# A nanobody against the strands of ribosomal protein bL21

A valine on one of the target's strands sat at the centre of this site, touched by every CDR loop of the starting nanobody. The target was large ribosomal subunit protein bL21 from Actinomycetota.

Target sequence: MYAIVRSGGRQEKVAVGDTVVMDRQSAELGSNISLPALLVVENGKVTHDAATLSATKVTAEVVSHDRGPKIKIQHYRNKTGYKRRLGHRQELTTVRVTDIKVGK

Starting nanobody: QVQLQESGGGLVQAGGSLRLSCAASGGIDSLYTLAWFRQAPGKAREFAAGIFVRSGVTDYEDSVKGRFTISRDNAKNTMYLQMNSLKPEDTAVYYCAARGPGGFFRMRDAEHYAYWGKGTQVTVSS

Modelled complex:
């Protein structure tokens, strides 16, 4: 069984037991978050009914907050700024998907 | 560009142990996730173990949990897979895989990894 969830404006696949990285979440370590389900597939059967999906819960436990490796972002100098290489680290959250409950 | 090279494979009797190594070179400062995948004869490539480089968070496929341990030597840019209590079912080519940061990422999904080694054979005799 897996679900398609919305994350950062994208559609992504998750299953129970997955370890998933996403953009930083505000939730504390050890707490649960909910991911909006767009689609659930169970035993090859697709559930896409809006009422059922709105009652469906995809639960994930926050395992860590971290920053990615430094990436280089080149800014162009113009009348209001300057050109240089800037170091940037994405803020990331790792979760473990613990449950997918199809709504009733 | 990142290059990955596996070593440590070989023939071992059931119940034995092996330690696989994956040496990374090239743009390794950009790596965020490292993993081992394996492919048994006639089967699809499957996830075995993975680790986030900075946090140390790990994950294991159920059939290897408790027997395999993934680790990393930060000083040597080398990932290890310690494989204990080996079974004939563990016979496979083992691939090292890596990915940089960015977006949504599922550790168990081979399609999310950008860099792959050529693999090292592990054969477990009964």
């Amino acid at each position: 069984m897996y679900a398609i969830v919305r994350s950062g404006g994208r559609q992504e696949k998750v299953a129970v037991g997955d370890t998933v990285v996403m953009d930083r979440q505000s939730a504390e370590l050890g707490s649960n978050i909910s991911l909006p389900a767009l689609l659930v597939v169970e035993n090859g059967k697709v559930t896409h009914d809006a009422a059922t999906l709105s009652a469906t819960k995809v639960t994930a436990e926050v395992v860590s907050h971290d920053r990615g490796p430094k990436i280089k972002i080149q800014h162009y100098r113009n009348k209001t700024g300057y050109k240089r290489r800037l170091g940037h680290r994405q803020e990331l959250t790792t979760v473990r998907v613990t449950d997918i409950k199809v709504g009733k | 560009q990142v290059q990955l090279q596996e070593s440590g494979g070989g023939l071992v009797q059931a119940g034995g142990s092996l330690r696989l190594s994956c040496a990374a070179s090239g743009g390794i400062d950009s790596l965020y996730t490292l993993a081992w995948f394996r492919q048994a004869p006639g089967k699809a490539r499957e996830f075995a173990a993975g680790i986030f480089v900075r946090s140390g968070v790990t994950d294991y496929e159920d059939s290897v949990k408790g027997r395999f341990t993934i680790s990393r030597d930060n000083a040597k840019n080398t990932m290890y897979l310690q494989m204990n209590s080996l079974k004939p079912e563990d016979t496979a080519v083992y691939y090292c895989a890596a990915r940089g940061p960015g977006g949504f990422f599922r550790m168990r999904d081979a399609e999310h990894y950008a860099y792959w080694g050529k693999g090292t054979q592990v054969t477990v005799s009964s």

Nothing was measured in a laboratory: every structure and every outcome came from computational prediction.

That valine was target Val21. The binder's CDR3 lay alongside it, with Phe105 and Met107 making backbone hydrogen bonds to target Val21 and Thr19, much as neighbouring strands pair in a sheet. Binder Tyr32 in CDR1 and Phe52 in CDR2 also leaned against the valine. Each variant was built on the best design so far, called the reference, and compared with it.

## The hydrophobic centre

The CDR3 swap Phe104→Met lowered predicted affinity. The phenyl ring had rested among target Ser7, Glu12, Val14, Val20 and Met22, whereas the methionine variant could not be placed reliably. Methionine is also hydrophobic, so the patch probably favoured the breadth and rigidity of a ring. Phe104 stayed.

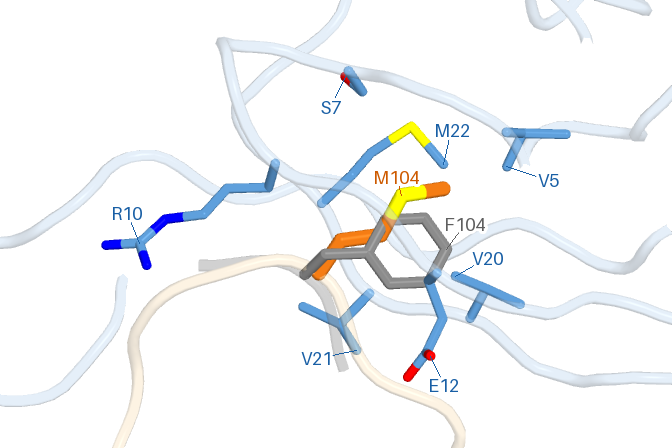
Phe104→Met is shown with the old side chain in gray, the new one in orange, and target residues including Val5, Val20 and Met22 in blue. Throughout, dashed lines are the polar contacts of just the one model drawn; a bond that most other predictions lack is treated as absent in the text.

With Phe52→Leu in CDR2, predicted affinity was far higher. Leucine kept the contacts with target Val21 and Thr94 and gave up the one with Thr19. Elsewhere, binder Tyr32 reached target Asp66, and binder Phe104 reached target Val5. A smaller hydrophobic side chain may have let the surrounding loops settle closer. This variant became the reference.

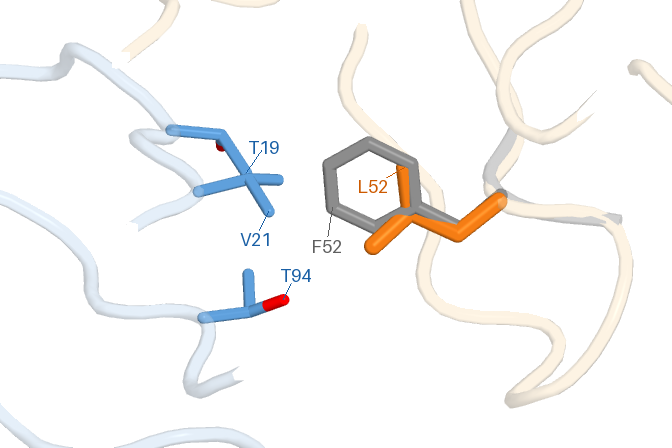
Phe52→Leu is shown beside target Thr19, Val21 and Thr94.

Combining Gly103→Phe, Phe104→Gln and Arg108→Glu in CDR3 decreased predicted affinity sharply. In the reference, Gly103 had grazed target Arg10, Val21, Met22 and Gln90, Phe104 had covered the hydrophobic patch, and Arg108 had skimmed target Gly17 and Asp18. The variant had no dependable binding geometry and was dropped. Losing the ring was a plausible cause, but added bulk or reversed charge could also have contributed.

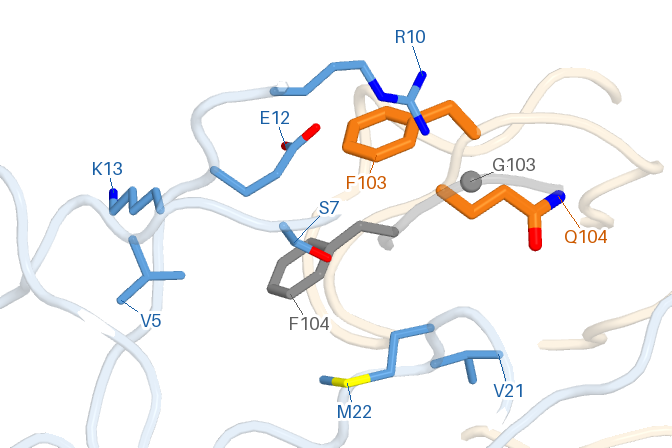
Phe104→Gln and Gly103→Phe are laid onto the earlier design's pose, near target Arg10, Glu12 and Met22.

Gly103→Ala alone left predicted affinity about the same. Where glycine had made only glancing contact, alanine formed a backbone hydrogen bond with the backbone of target Asp23. There was apparently room for a methyl group, but the new bond brought no clear benefit, and the reference kept glycine.

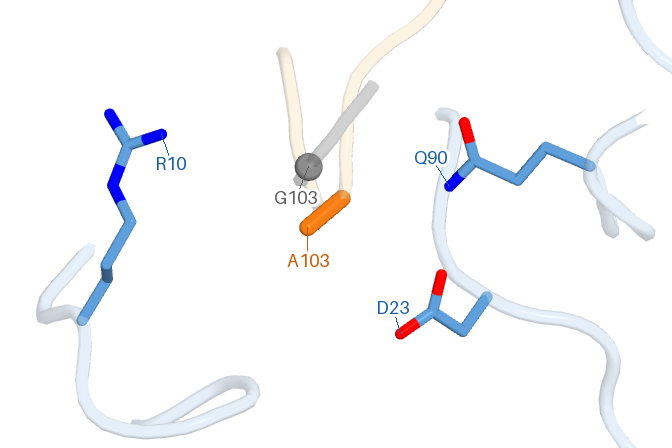
Gly103→Ala is shown with target Arg10, Asp23 and Gln90.

## The charged rim around target Asp18

After Arg108→Lys in CDR3, predicted affinity was essentially unchanged. Arginine had only brushed target Gly17 and Asp18, while lysine formed a salt bridge with Asp18. Salt bridges at a rim often add little because water competes for both charges, which may have applied here. The swap was not kept.

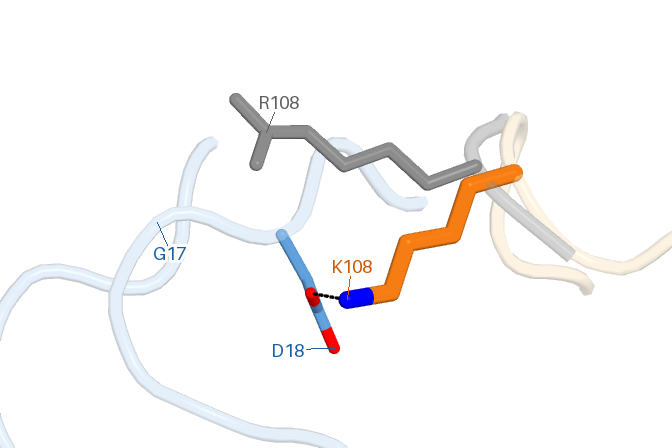
Arg108→Lys is shown next to target Gly17 and Asp18.

Arg108→Glu, at the same position, decreased predicted affinity. Glutamate hydrogen-bonded to the backbone of target Thr19, and binder Phe104 gained contacts with target Arg6, Arg10 and Gln11. However, the new carboxylate lay against target Asp18, and repulsion between the acids probably outweighed those gains. Arg108 remained.

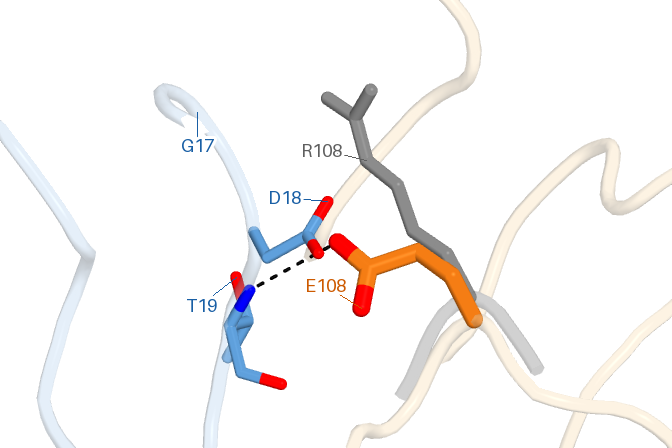
Arg108→Glu is shown with target Gly17, Asp18 and Thr19.

Predicted affinity was much lower with the CDR3 swap Arg106→Asp. Arginine had formed a salt bridge with target Asp18 and a hydrogen bond to the backbone of target Lys13, despite that lysine's positive charge. The variant could not be positioned with confidence and was discarded. A reasonable inference was that an acid suited the neighbourhood of Asp18 poorly.

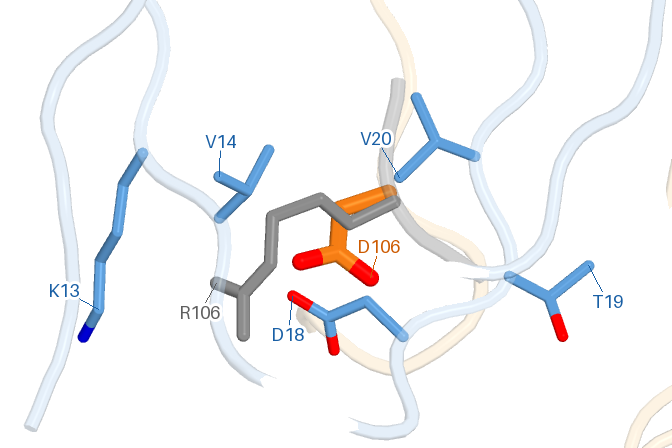
Arg106→Asp is laid onto the earlier design's pose, beside target Lys13, Val14 and Asp18.

A variant carrying Leu31→Phe in CDR1, Arg54→Ile in CDR2 and Arg106→Tyr in CDR3 had far lower predicted affinity. Leu31 had scarcely reached target Pro69, Arg54 had hydrogen-bonded to the backbone of target Arg67, and Arg106 had engaged target Lys13 and Asp18. No trustworthy complex emerged to show what replaced these contacts. The loss could not be assigned to any one swap, and none was kept.

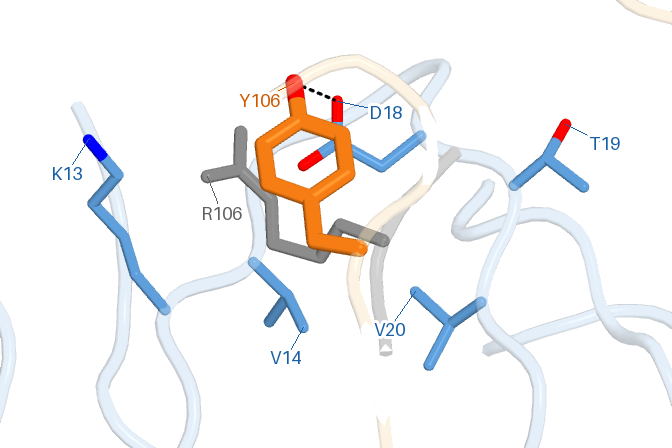
Arg106→Tyr is shown near target Lys13, Val14 and Asp18.

## The central strand and the CDR2 face

Phe105→Tyr in CDR3 increased predicted affinity. Like phenylalanine, tyrosine lay against target Val21 and paired with its backbone, and the contact gained was elsewhere, between binder Pro101 and target Leu92. The added hydroxyl had no evident partner, so the local contacts did not explain the improvement. The variant became the new reference.

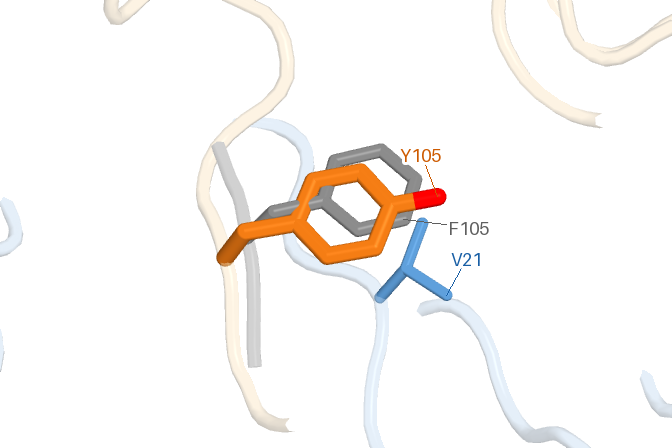
Phe105→Tyr is shown against target Val21.

Together, Arg54→Lys in CDR2 and Phe104→Gln and Met107→Phe in CDR3 gave lower predicted affinity. Lys54 lost arginine's contacts with target Arg67 and Gly68 while staying near the positive target Arg89. Gln104 still touched target Glu12, Val20 and Met22, but no longer Val5, Ser7, Val14 or Leu35. Phe107 kept the backbone bond to target Thr19 and reached Val21. Meanwhile, binder Leu52 left that valine, and binder Gly102 lost its hydrogen bond to target Gln90. Poorer coverage of the hydrophobic patch may have mattered, although the swaps were not separated. The reference stood.

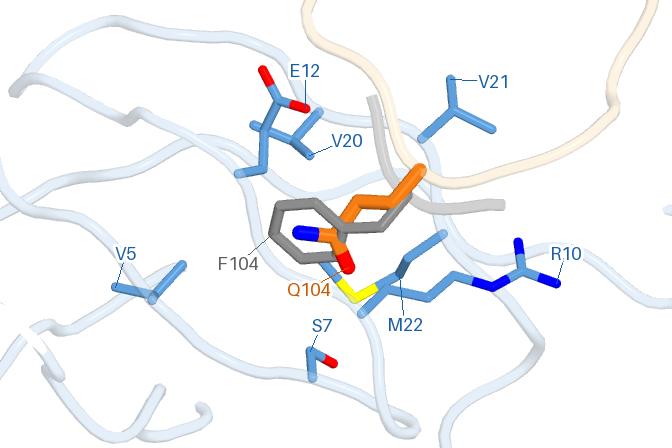
Phe104→Gln is shown among target Val5, Glu12, Val20 and Met22.

Asp59→Gln in CDR2 made little difference to predicted affinity. Aspartate had hydrogen-bonded to target Thr19 and formed a salt bridge with target Arg96. Glutamine lost the bridge but kept the Thr19 bond and added bonds to the backbone of target Gly17 and Thr19, while binder Arg108 paired with target Asp18. The polar gains and losses seemed to balance, and Asp59 was retained.

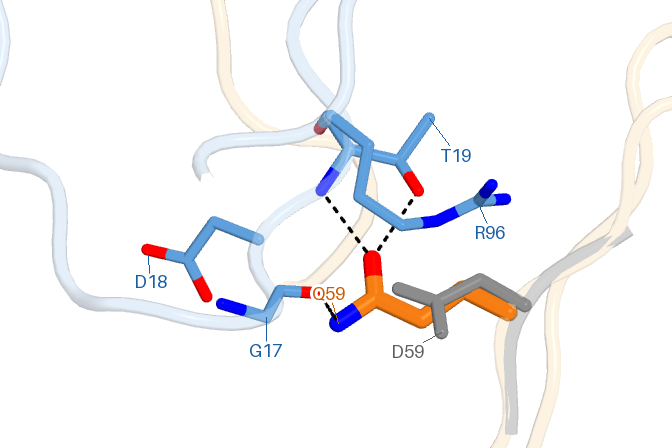
Asp59→Gln is shown with target Gly17, Asp18, Thr19 and Arg96.

With Leu52→Ser in CDR2, predicted affinity decreased. Leucine had nestled against target Val21 and Thr94, whereas serine made no lasting contact with the target. Binder Pro101 lost target Leu92, and binder Phe104 traded target Val14 for Arg6, Arg10 and Gln11. Since leucine had outperformed both phenylalanine and serine, the position appeared to suit a hydrophobic side chain of medium size. Leu52 stayed.

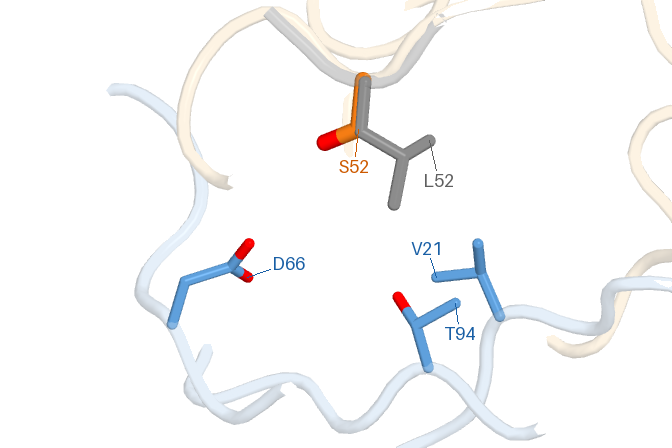
Leu52→Ser is shown beside target Val21, Asp66 and Thr94.

The CDR2 swap Thr58→Ser kept predicted affinity about level. Both residues hydrogen-bonded to target Arg96 through their own backbone, which probably made threonine's methyl group dispensable. A salt bridge also appeared between binder Arg54 and target Asp66, without a clear net gain. The swap was not carried forward.

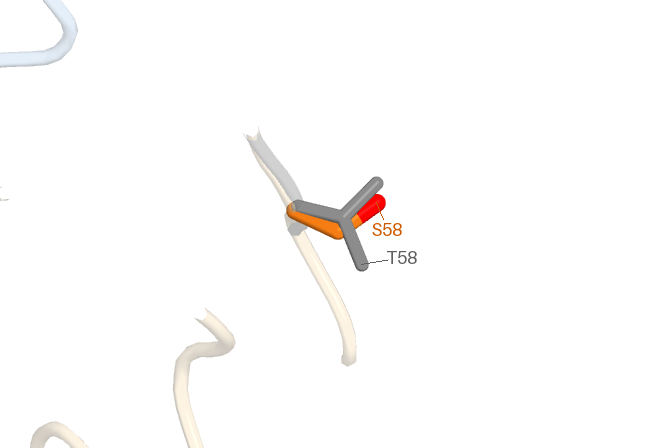
Thr58→Ser is shown with no target residue close enough to be drawn.

## The flanks near target Pro69 and Glu12

Asp29→Glu in CDR1 had no appreciable effect on predicted affinity. Either acid made only faint contact with target Pro69, so the longer side chain apparently found nothing new to engage. The reference kept Asp29.

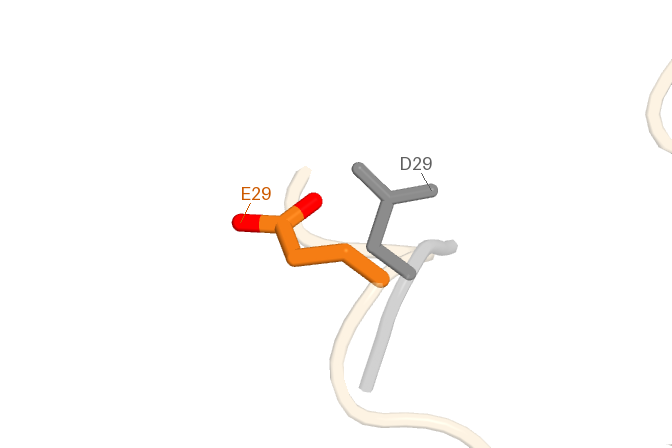
Asp29→Glu is shown without target residues, as none lay near enough.

Following Arg106→Pro in CDR3, predicted affinity held roughly steady. The hydrogen bond to target Lys13 and the salt bridge with target Asp18 disappeared, but so did the positive charge beside Lys13. Pro106 and binder His112 both settled against target Glu12. Arginine was therefore replaceable, perhaps because proline's rigidity and new packing compensated, and the earlier aspartate result more likely reflected the acid introduced than the bridge removed. Arg106 nevertheless remained in the reference.

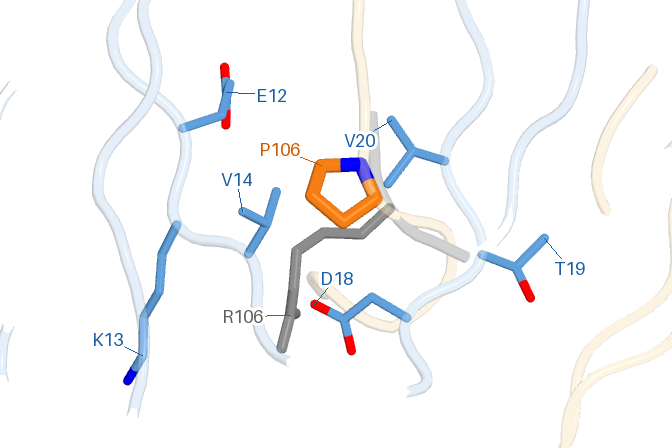
Arg106→Pro is shown near target Glu12, Lys13 and Asp18.

A variant joining Arg54→Asn in CDR2 with Gly103→Ala and His112→Glu in CDR3 had higher predicted affinity. Asn54 exchanged contacts with target Arg67 and Gly68 for a hydrogen bond to target Asp66, and removed a positive charge near target Arg89. Ala103 again paired with the backbone of target Asp23. Glu112 replaced a hydrogen bond to target Glu12 with a seemingly unfavourable meeting of like charges. Alanine alone had been neutral in an earlier reference, making Asn54 a plausible contributor, but the gain could be credited only to the combination. All three swaps entered the reference.

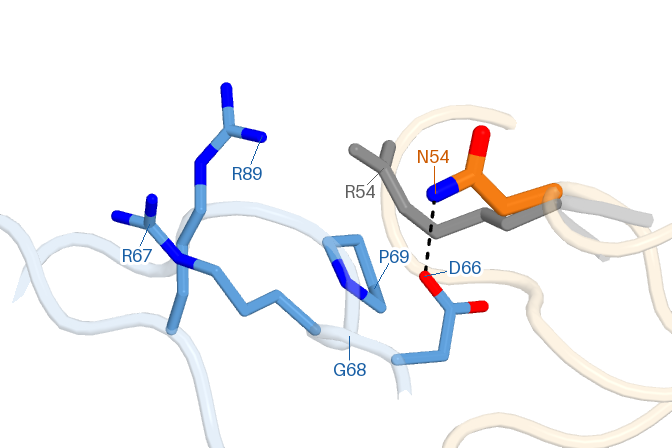
Arg54→Asn is shown with target Asp66, Arg67, Gly68 and Arg89.

When Ser30→Asp in CDR1, Asp59→Ser in CDR2 and Arg106→Gly in CDR3 were combined, predicted affinity decreased steeply. Ser30 had lightly touched target Pro69, Asp59 had engaged target Thr19 and Arg96, and Arg106 had contacted target Lys13, Val14 and Asp18. The variant's placement was too uncertain to interpret. Glycine may have loosened CDR3 in a way proline had not, but the other swaps could have shared the blame. The variant was set aside.

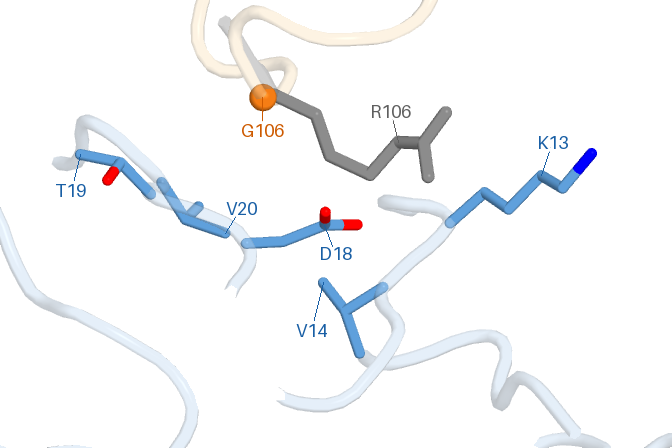
Arg106→Gly is shown beside target Lys13, Val14 and Asp18.

## The interface as a whole

The best design carried Phe52→Leu, Arg54→Asn, Gly103→Ala, Phe105→Tyr and His112→Glu. Its predicted affinity was far higher than that of the starting nanobody, and its interface was modelled with confidence.

Final nanobody: QVQLQESGGGLVQAGGSLRLSCAASGGIDSLYTLAWFRQAPGKAREFAAGILVNSGVTDYEDSVKGRFTISRDNAKNTMYLQMNSLKPEDTAVYYCAARGPGAFYRMRDAEEYAYWGKGTQVTVSS

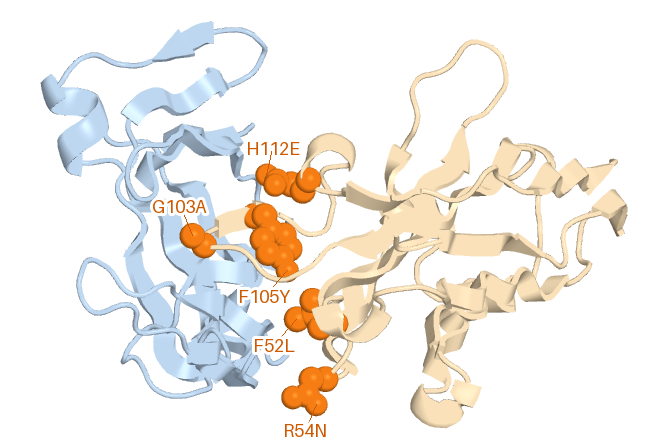
The final complex is shown with the target in pale blue, the binder in pale orange, and side chains that differ from the start as orange spheres.

The predictions favoured a CDR3 whose backbone at positions 103, 105 and 107 paired with target Asp23, Val21 and Thr19. Along that stretch, they preferred phenylalanine at 104, covering target Val5, Val14, Val20 and Met22, and tyrosine at 105, with glycine or alanine at 103. Binder Tyr32 and Pro101 covered target Pro69 and Leu92, although neither was varied.

In CDR2, the clearest preference was for a medium hydrophobic side chain, leucine, at position 52 against target Val21 and Thr94. Binder position 59 accepted aspartate or glutamine as a partner for target Thr19. Asparagine at binder position 54, facing target Asp66, was favoured only as part of a combination.

Near target Asp18, the predictions accepted arginine or proline at binder position 106 and arginine or lysine at 108. They argued against an acid at either position, against shrinking Leu52 to serine, and against giving up the ring of Phe104.